# Editing a nanobody against a RelE/ParE family toxin

The target is a RelE/ParE family toxin from a type II toxin-antitoxin system in the Terrabacteria group. The site spans a strand near its N-terminus, neighboring loops and helices, mixing hydrophobic side chains with acidic ones. Every structure and outcome here is a computational prediction, with nothing measured.

Target sequence: MYEIIFYDTADGKCPVQDFLDSLDSKFLAKTLRTIDLLETNGPLLREPYSKPLENGIFELRTKHGSDINRVFYFFIIGQKIILTNGIIKKTNKTPKSAIDLAKKYKTDYEWRHRNEQL

Starting nanobody: QVQLVESGGGLVQSGDSLRLSCTASGRTFSGYWLGWYRQAPGKRRELVADIFTKSLTNYADSVKGRFTISRDNTKDTVYLQMNSLKPEDTAVYYCNAQKFKSSTDYWGKGTQVTVSS

Modelled complex:
Amino acid sequence: MYEIIFYDTADGKCPVQDFLDSLDSKFLAKTLRTIDLLETNGPLLREPYSKPLENGIFELRTKHGSDINRVFYFFIIGQKIILTNGIIKKTNKTPKSAIDLAKKYKTDYEWRHRNEQL
Amino acid sequence: QVQLVESGGGLVQSGDSLRLSCTASGRTFSGYWLGWYRQAPGKRRELVADIFTKSLTNYADSVKGRFTISRDNTKDTVYLQMNSLKPEDTAVYYCNAQKFKSSTDYWGKGTQVTVSS
Repeated sequence: MYEIIFYDTADGKCPVQDFLDSLDSKFLAKTLRTIDLLETNGPLLREPYSKPLENGIFELRTKHGSDINRVFYFFIIGQKIILTNGIIKKTNKTPKSAIDLAKKYKTDYEWRHRNEQL
Repeated sequence: QVQLVESGGGLVQSGDSLRLSCTASGRTFSGYWLGWYRQAPGKRRELVADIFTKSLTNYADSVKGRFTISRDNTKDTVYLQMNSLKPEDTAVYYCNAQKFKSSTDYWGKGTQVTVSS
């Protein structure tokens, strides 16, 4: 099993928490079940639930009706998964801006936690 | 140092309302369940209410319809609005923050709520 961790910005905001707060109860329940699959399967999780992107960023996909939400994540040492940000779009294509934000958050996380491997 | 600090407890009459607040310091509690537990004398600590998101809350049956939990993530604060208080609501109320999908949690020191008949 992998540990699920929510990324916090340096000023204490949590994009994934804000994203989950925006979901209605049915979409939230489905999203949490998809996160359960990620916790259980880790790097083995495949389409339709997970898709690798770039720079070690993955997207976790949850479908509810015609809507798809995407939660971005990456792995760190120690069987840990960092959730960075989420979006909801009706299109089947992930916006470049959301991927760029996930990469920025990954870089920020890795820099701020660079001395926590002990 | 991580701290959870409760406020808003006190002595009130049956039928009154109170609002409890719990503010976190020393870390953010994004990705945590925030909640309230209570312990009456001679009883085990019991869940009163907890919240993960606006859409994901739990309440003890004894408080449903009377108590409302909410959180303000910008202030790292969880609230418990307690309406129509009864003498059996008398207890020490503890704030709790529990990490999502983990056994890691933090507790406040508690605040006394006393409801007289």

Residues are numbered sequentially along each chain, without an antibody numbering scheme. All edits are to the nanobody, and each variant is compared with the parent sequence, the best design up to that point.

## T28->S, Q98->V and D105->S

In CDR1, T28 hydrogen-bonds to target D8 and rests against G12, while Q98 and D105 in CDR3 make no lasting contact. What happens when they become serine, valine and serine?

The combination is expected to help, and this variant becomes the parent sequence. S28 keeps the D8 bond but loses the G12 packing, and V98 and S105 stay off the target. Removing a negative charge may suit this acidic site, though no edit can be credited individually.

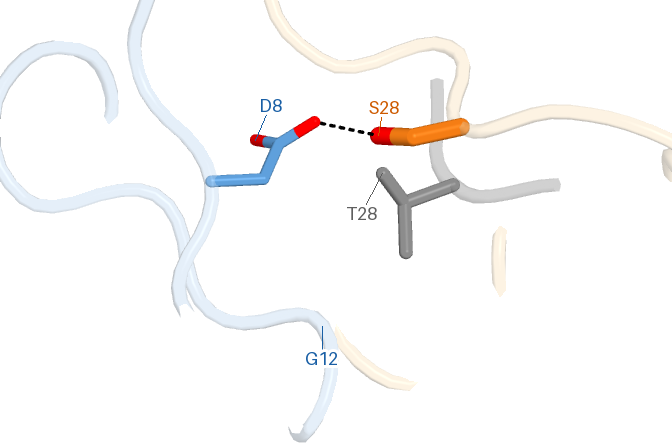
T28->S beside target D8 and G12, with the old side chain gray, the new one orange and target residues blue. Throughout, dashed lines are the polar contacts of just the one model drawn; the discussion ignores those that don't recur across predictions.

## G31->N, F52->S and T53->V

G31 in CDR1 and F52 in CDR2 both make backbone hydrogen bonds to target Q17. F52 also meets target F6, and T53 lies against L20, D21 and L28. Can asparagine, serine and valine replace them?

These edits are expected to hurt badly and are dropped. The variant has no reliable placement on the target. Losing the aromatic ring is one plausible cause among several.

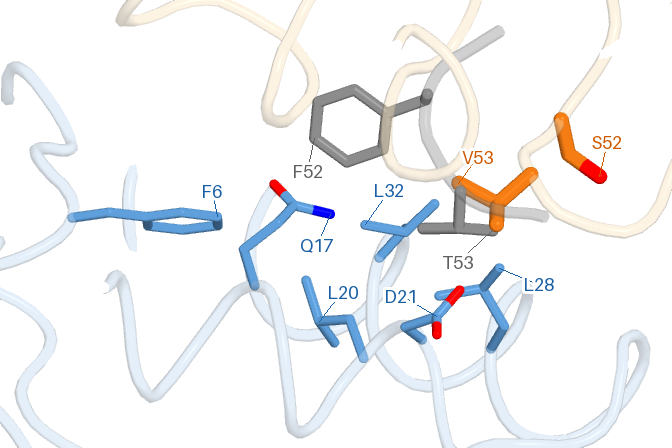
T53->V and F52->S with target F6, Q17, L20, D21, L28 and L32.

## W33->Y

W33 in CDR1 has no consistent contact with the target. Does a smaller aromatic residue matter here?

Tyrosine is expected to help, and it joins the parent sequence. Y33 makes no firm contact either, but nanobody F52 now reaches target L20. The benefit may be indirect, with the smaller ring letting CDR2 settle against the helix.

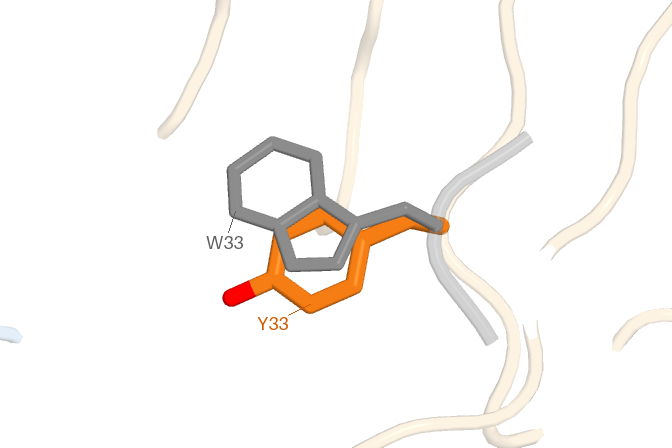
W33->Y, with no target residue close enough to show.

## T53->H

T53 nestles among target L20, D21 and L28. How does histidine fare there?

Histidine is expected to hurt severely, so threonine stays. The complex can no longer be modelled with confidence, perhaps because this spot needs threonine's particular compact shape.

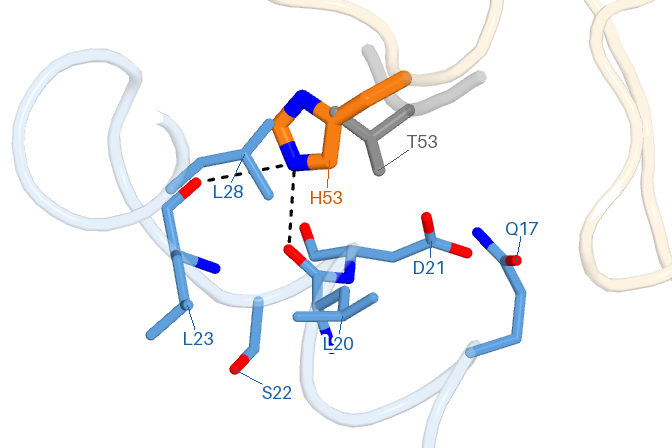
T53->H among target Q17, L20, D21, L23 and L28.

## F52->Y

F52 now touches target F6 and L20, and its backbone bonds to Q17. What does adding a hydroxyl do?

Small as it is, the edit is expected to hurt greatly and is discarded. No dependable binding mode emerges. The ring probably occupies a closely fitted hydrophobic space, where a hydroxyl would lack room or a partner.

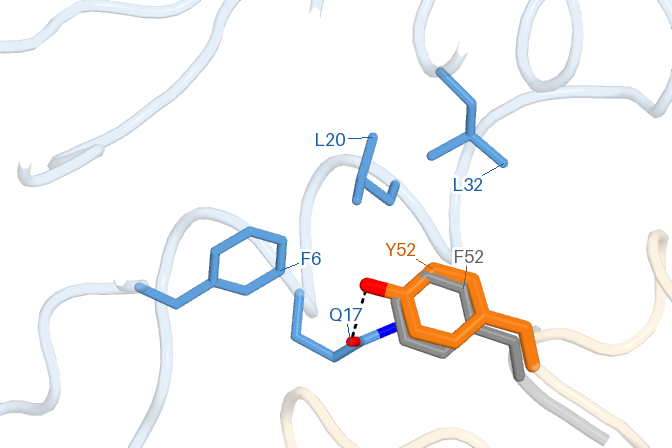
F52->Y near target F6, Q17, L20 and L32.

## G31->Y, F52->N and K101->F

G31 and F52 hold target Q17, with F52 also against F6 and L20. In CDR3, K101 touches target I4 and forms salt bridges with D36 and E39. What if they become tyrosine, asparagine and phenylalanine?

The set is expected to hurt heavily, and the parent sequence stands. Where this variant would sit is uncertain. It removes both the ring at 52 and a charge that complements the target, so the blame cannot be divided.

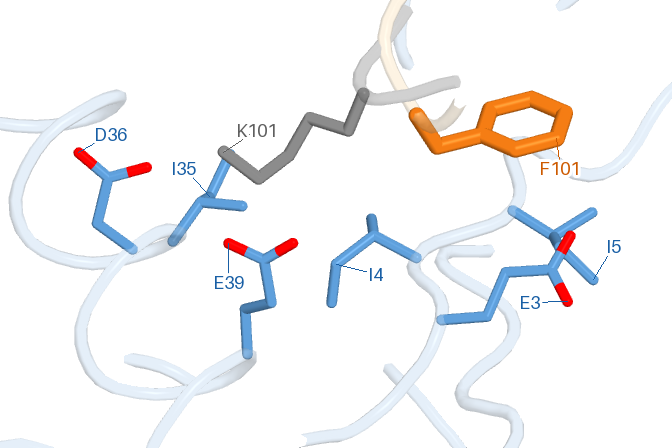
K101->F laid onto the earlier design's pose, near target I4, I35, D36 and E39.

## F52->L

Leucine is hydrophobic but not aromatic. Can it take over F52's contacts with target F6 and L20?

The swap is expected to hurt a great deal and is not kept. L52 retains the backbone bond to Q17, and nanobody S28 regains a D8 bond that had faded, but the F6 and L20 packing disappears. Hydrophobicity apparently needs the ring's reach and flat shape too.

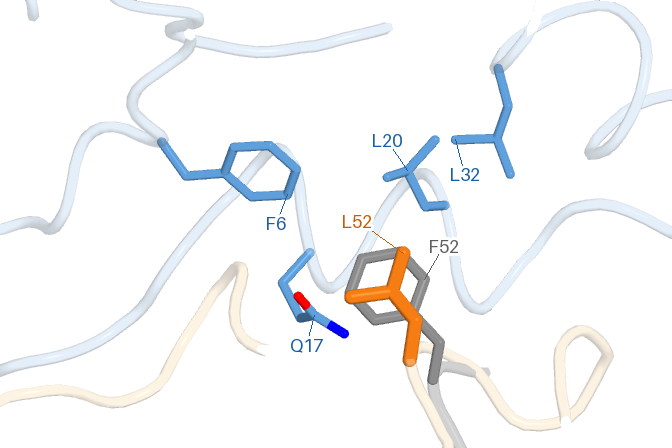
F52->L near target F6, Q17, L20 and L32.

## R27->N

R27 in CDR1 makes no persistent target contact in this parent sequence. What comes of trading it for neutral asparagine?

The edit is expected to make little difference, and arginine remains. N27 does not engage the target either, which fits the unchanged outcome.

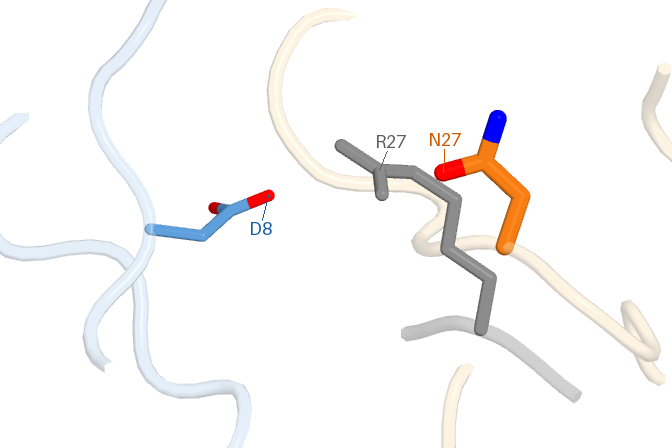
R27->N beside target D8.

## G31->N, L34->S and S105->D

G31 bonds to target Q17 through its backbone, while L34 in CDR1 and S105 in CDR3 have no regular target partners. How do asparagine, serine and a restored aspartate perform?

Together they are expected to hurt, and none is carried forward. N31 keeps the Q17 bond and adds contact with target F6, while S34 and D105 remain uninvolved. The contacts don't explain the loss, though weaker loop support or the returning negative charge might.

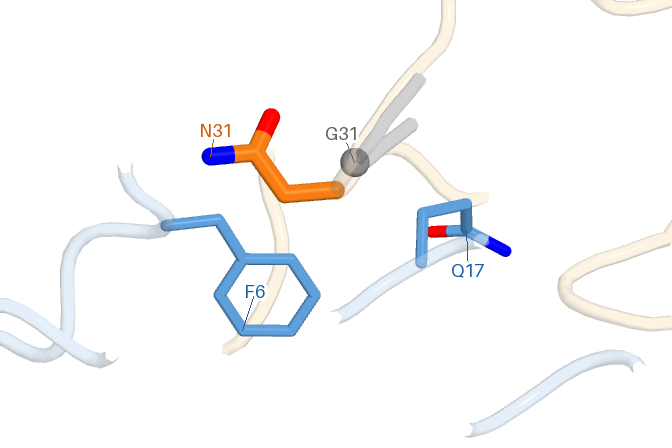
G31->N beside target F6 and Q17.

## T53->N, S55->I and F100->S

T53 meets target L20, D21 and L28, and S55 in CDR2 touches S25 and bonds to the L23 backbone. In CDR3, F100 lies against target I4, F6, L32 and I35. Do asparagine, isoleucine and serine suit these places?

This variant is expected to hurt sharply and is set aside. N53 bonds to target D21, I55 lies along D24, S25 and L28, and S100 bonds to E39. Nanobody F52 leaves F6 and Q17 for L28 and L32, S30 meets F6, and framework N73 loses its bond to D21. The interface seems to rearrange, with new contacts failing to replace the hydrophobic ones lost.

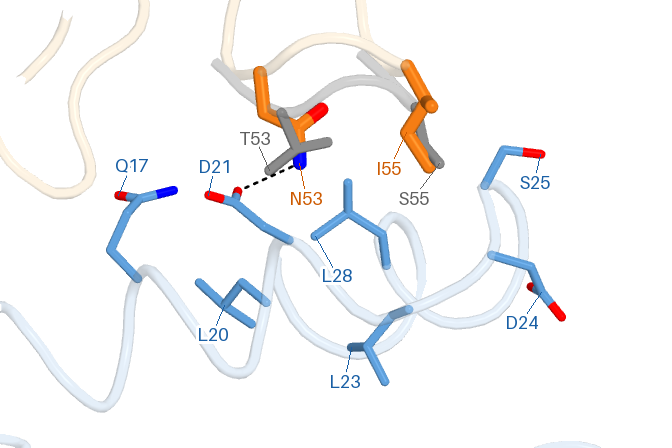
S55->I and T53->N with target L20, D21, L23, D24, S25 and L28.

## S28->F

S28 only grazes target G12 in the parent sequence. What does a large ring do here?

Phenylalanine is expected to neither help nor hurt appreciably, so serine stays. F28 finds no stable contact, suggesting that this position lies at the rim of the site.

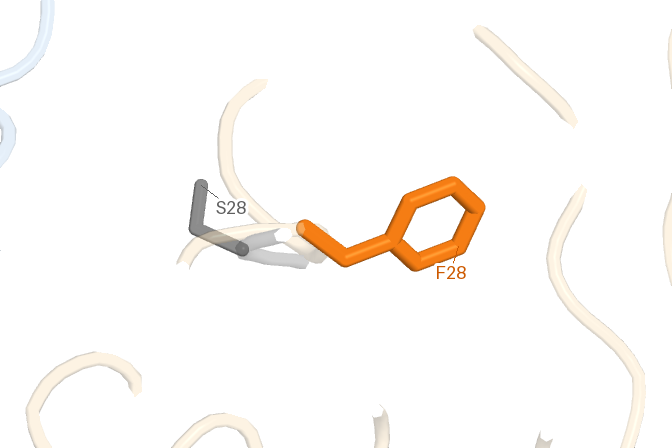
S28->F, with the old binder laid onto the new pose and no target residue near enough to draw.

## S30->G

S30 in CDR1 leans on target C14. What happens without its side chain?

Glycine is expected to help substantially, and this variant becomes the parent sequence. G30 just brushes target F6, C14 and Q17, which hardly explains the gain. Glycine may let the loop adopt a backbone shape that fits better.

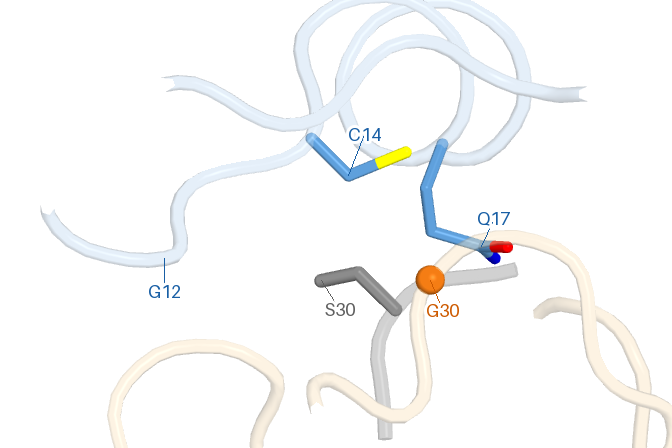
S30->G near target G12, C14 and Q17.

## F52->T

F52 still contacts target F6, L20 and Q17. Can the new parent sequence accommodate threonine there?

Threonine is expected to hurt markedly and is rejected. The prediction settles on no trustworthy arrangement. A short, polar side chain presumably cannot fill the space the phenyl ring fits.

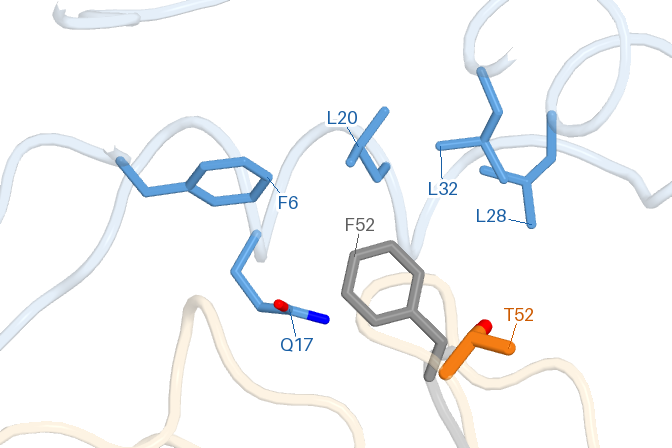
F52->T laid onto the earlier design's pose, near target F6, Q17, L20, L28 and L32.

## F100->W

F100 covers the patch formed by target I4, F6, L32 and I35. How does a larger ring compare?

Tryptophan is expected to hurt, so F100 stays. W100 keeps I4, L32 and I35 but misses F6, and nanobody K101 loses touch with I4. The bigger ring may sit differently and nudge its neighbor.

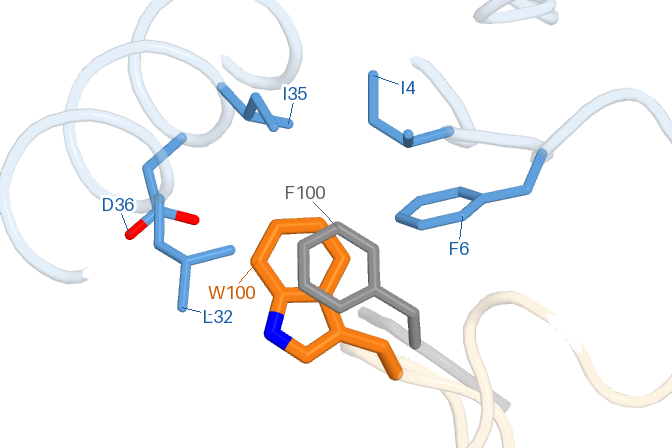
F100->W with target I4, F6, L32, I35 and D36.

## F100->I

What about branched isoleucine against that same patch of target I4, F6, L32 and I35?

This edit is also expected to hurt and is left behind. I100 reaches only L32. Nanobody S28 gains contact with D8, but F52 loses F6, and K101 loses both I4 and its E39 salt bridge. Phenylalanine seems to fit the patch in a way that also positions nearby residues.

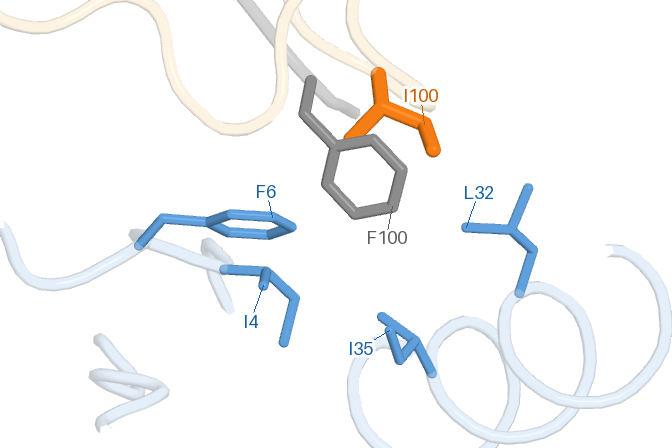
F100->I with target I4, F6, L32 and I35.

## S28->T, Y33->I and T104->E

S28 skims target D8, G12 and C14, Y33 lightly touches L32, and T104 in CDR3 has no settled contact. What follows from threonine, isoleucine and glutamate?

The expected effect is about neutral, and the parent sequence is retained. T28 bonds to D8 and rests on G12, while I33 and E104 stay clear of the target. The edits could each be minor or could offset one another.

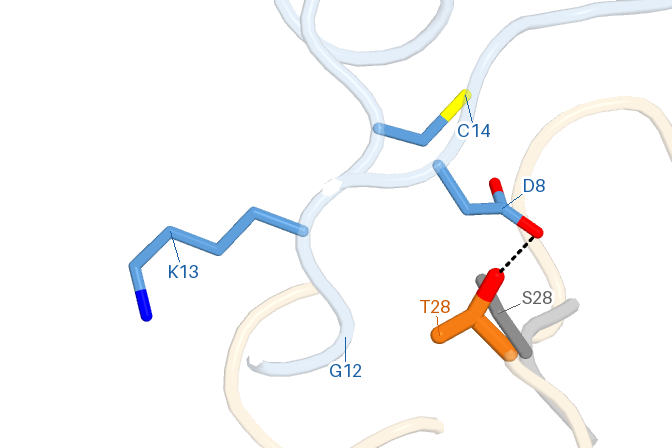
S28->T near target D8, G12, K13 and C14.

## S28->T, T53->Y and L56->D

S28 sits loosely by target D8, G12 and C14. T53 meets L20, D21 and L28, and L56 in CDR2 also touches L28. How does the site take threonine, tyrosine and aspartate?

The trio is expected to hurt severely and is not adopted. Its position on the target is unresolved. Since T28 was tolerated earlier, the likelier causes are bulk at 53 or a charge beside target L28.

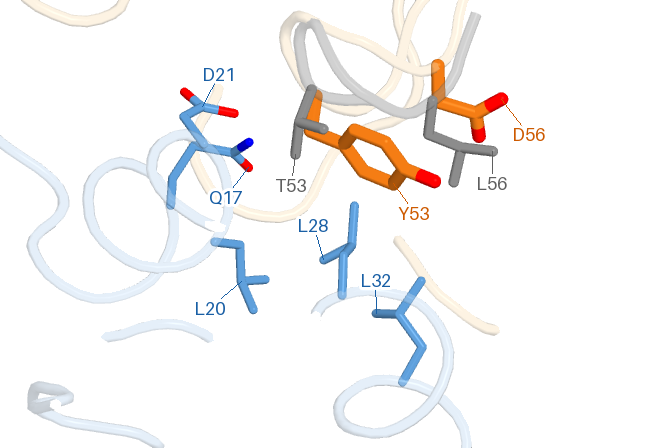
T53->Y and L56->D with target Q17, L20, D21, L28 and L32.

## The resulting design

The best design carries T28->S, S30->G, W33->Y, Q98->V and D105->S. It is predicted to be far better than the start, with a confidently modelled interface.

Its sequence is: QVQLVESGGGLVQSGDSLRLSCTASGRSFGGYYLGWYRQAPGKRRELVADIFTKSLTNYADSVKGRFTISRDNTKDTVYLQMNSLKPEDTAVYYCNAVKFKSSTSYWGKGTQVTVSS

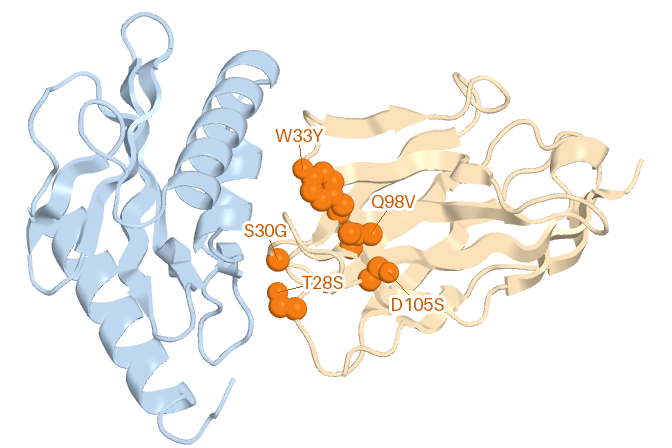
The whole final complex, with the target pale blue, the nanobody pale orange and side chains that differ from the start as orange spheres.

## What this target wants from a binder

The predictions favor phenylalanine at nanobody position 52, against target F6 and L20, and at 100, against I4, F6, L32 and I35. Compact T53 fits by target L20, D21 and L28, with L56 adding hydrophobic cover on L28.

Polar contacts surround this core. Nanobody G31 and F52 make backbone bonds to target Q17, S55 bonds to the L23 backbone, and N73 bonds to D21. Positive side chains meet the target's acids: K99 with E3, K101 with D36 and E39, and, in the final model, R27 with D8. The lysines are never tested alone, so their importance is inferred.

The predictions disfavor replacing either phenylalanine, even with a close relative, or putting a ring at 53. They leave room for variety at 28, and favor glycine at 30 and tyrosine over tryptophan at 33, where subtle edits appear to improve the fit around the existing core.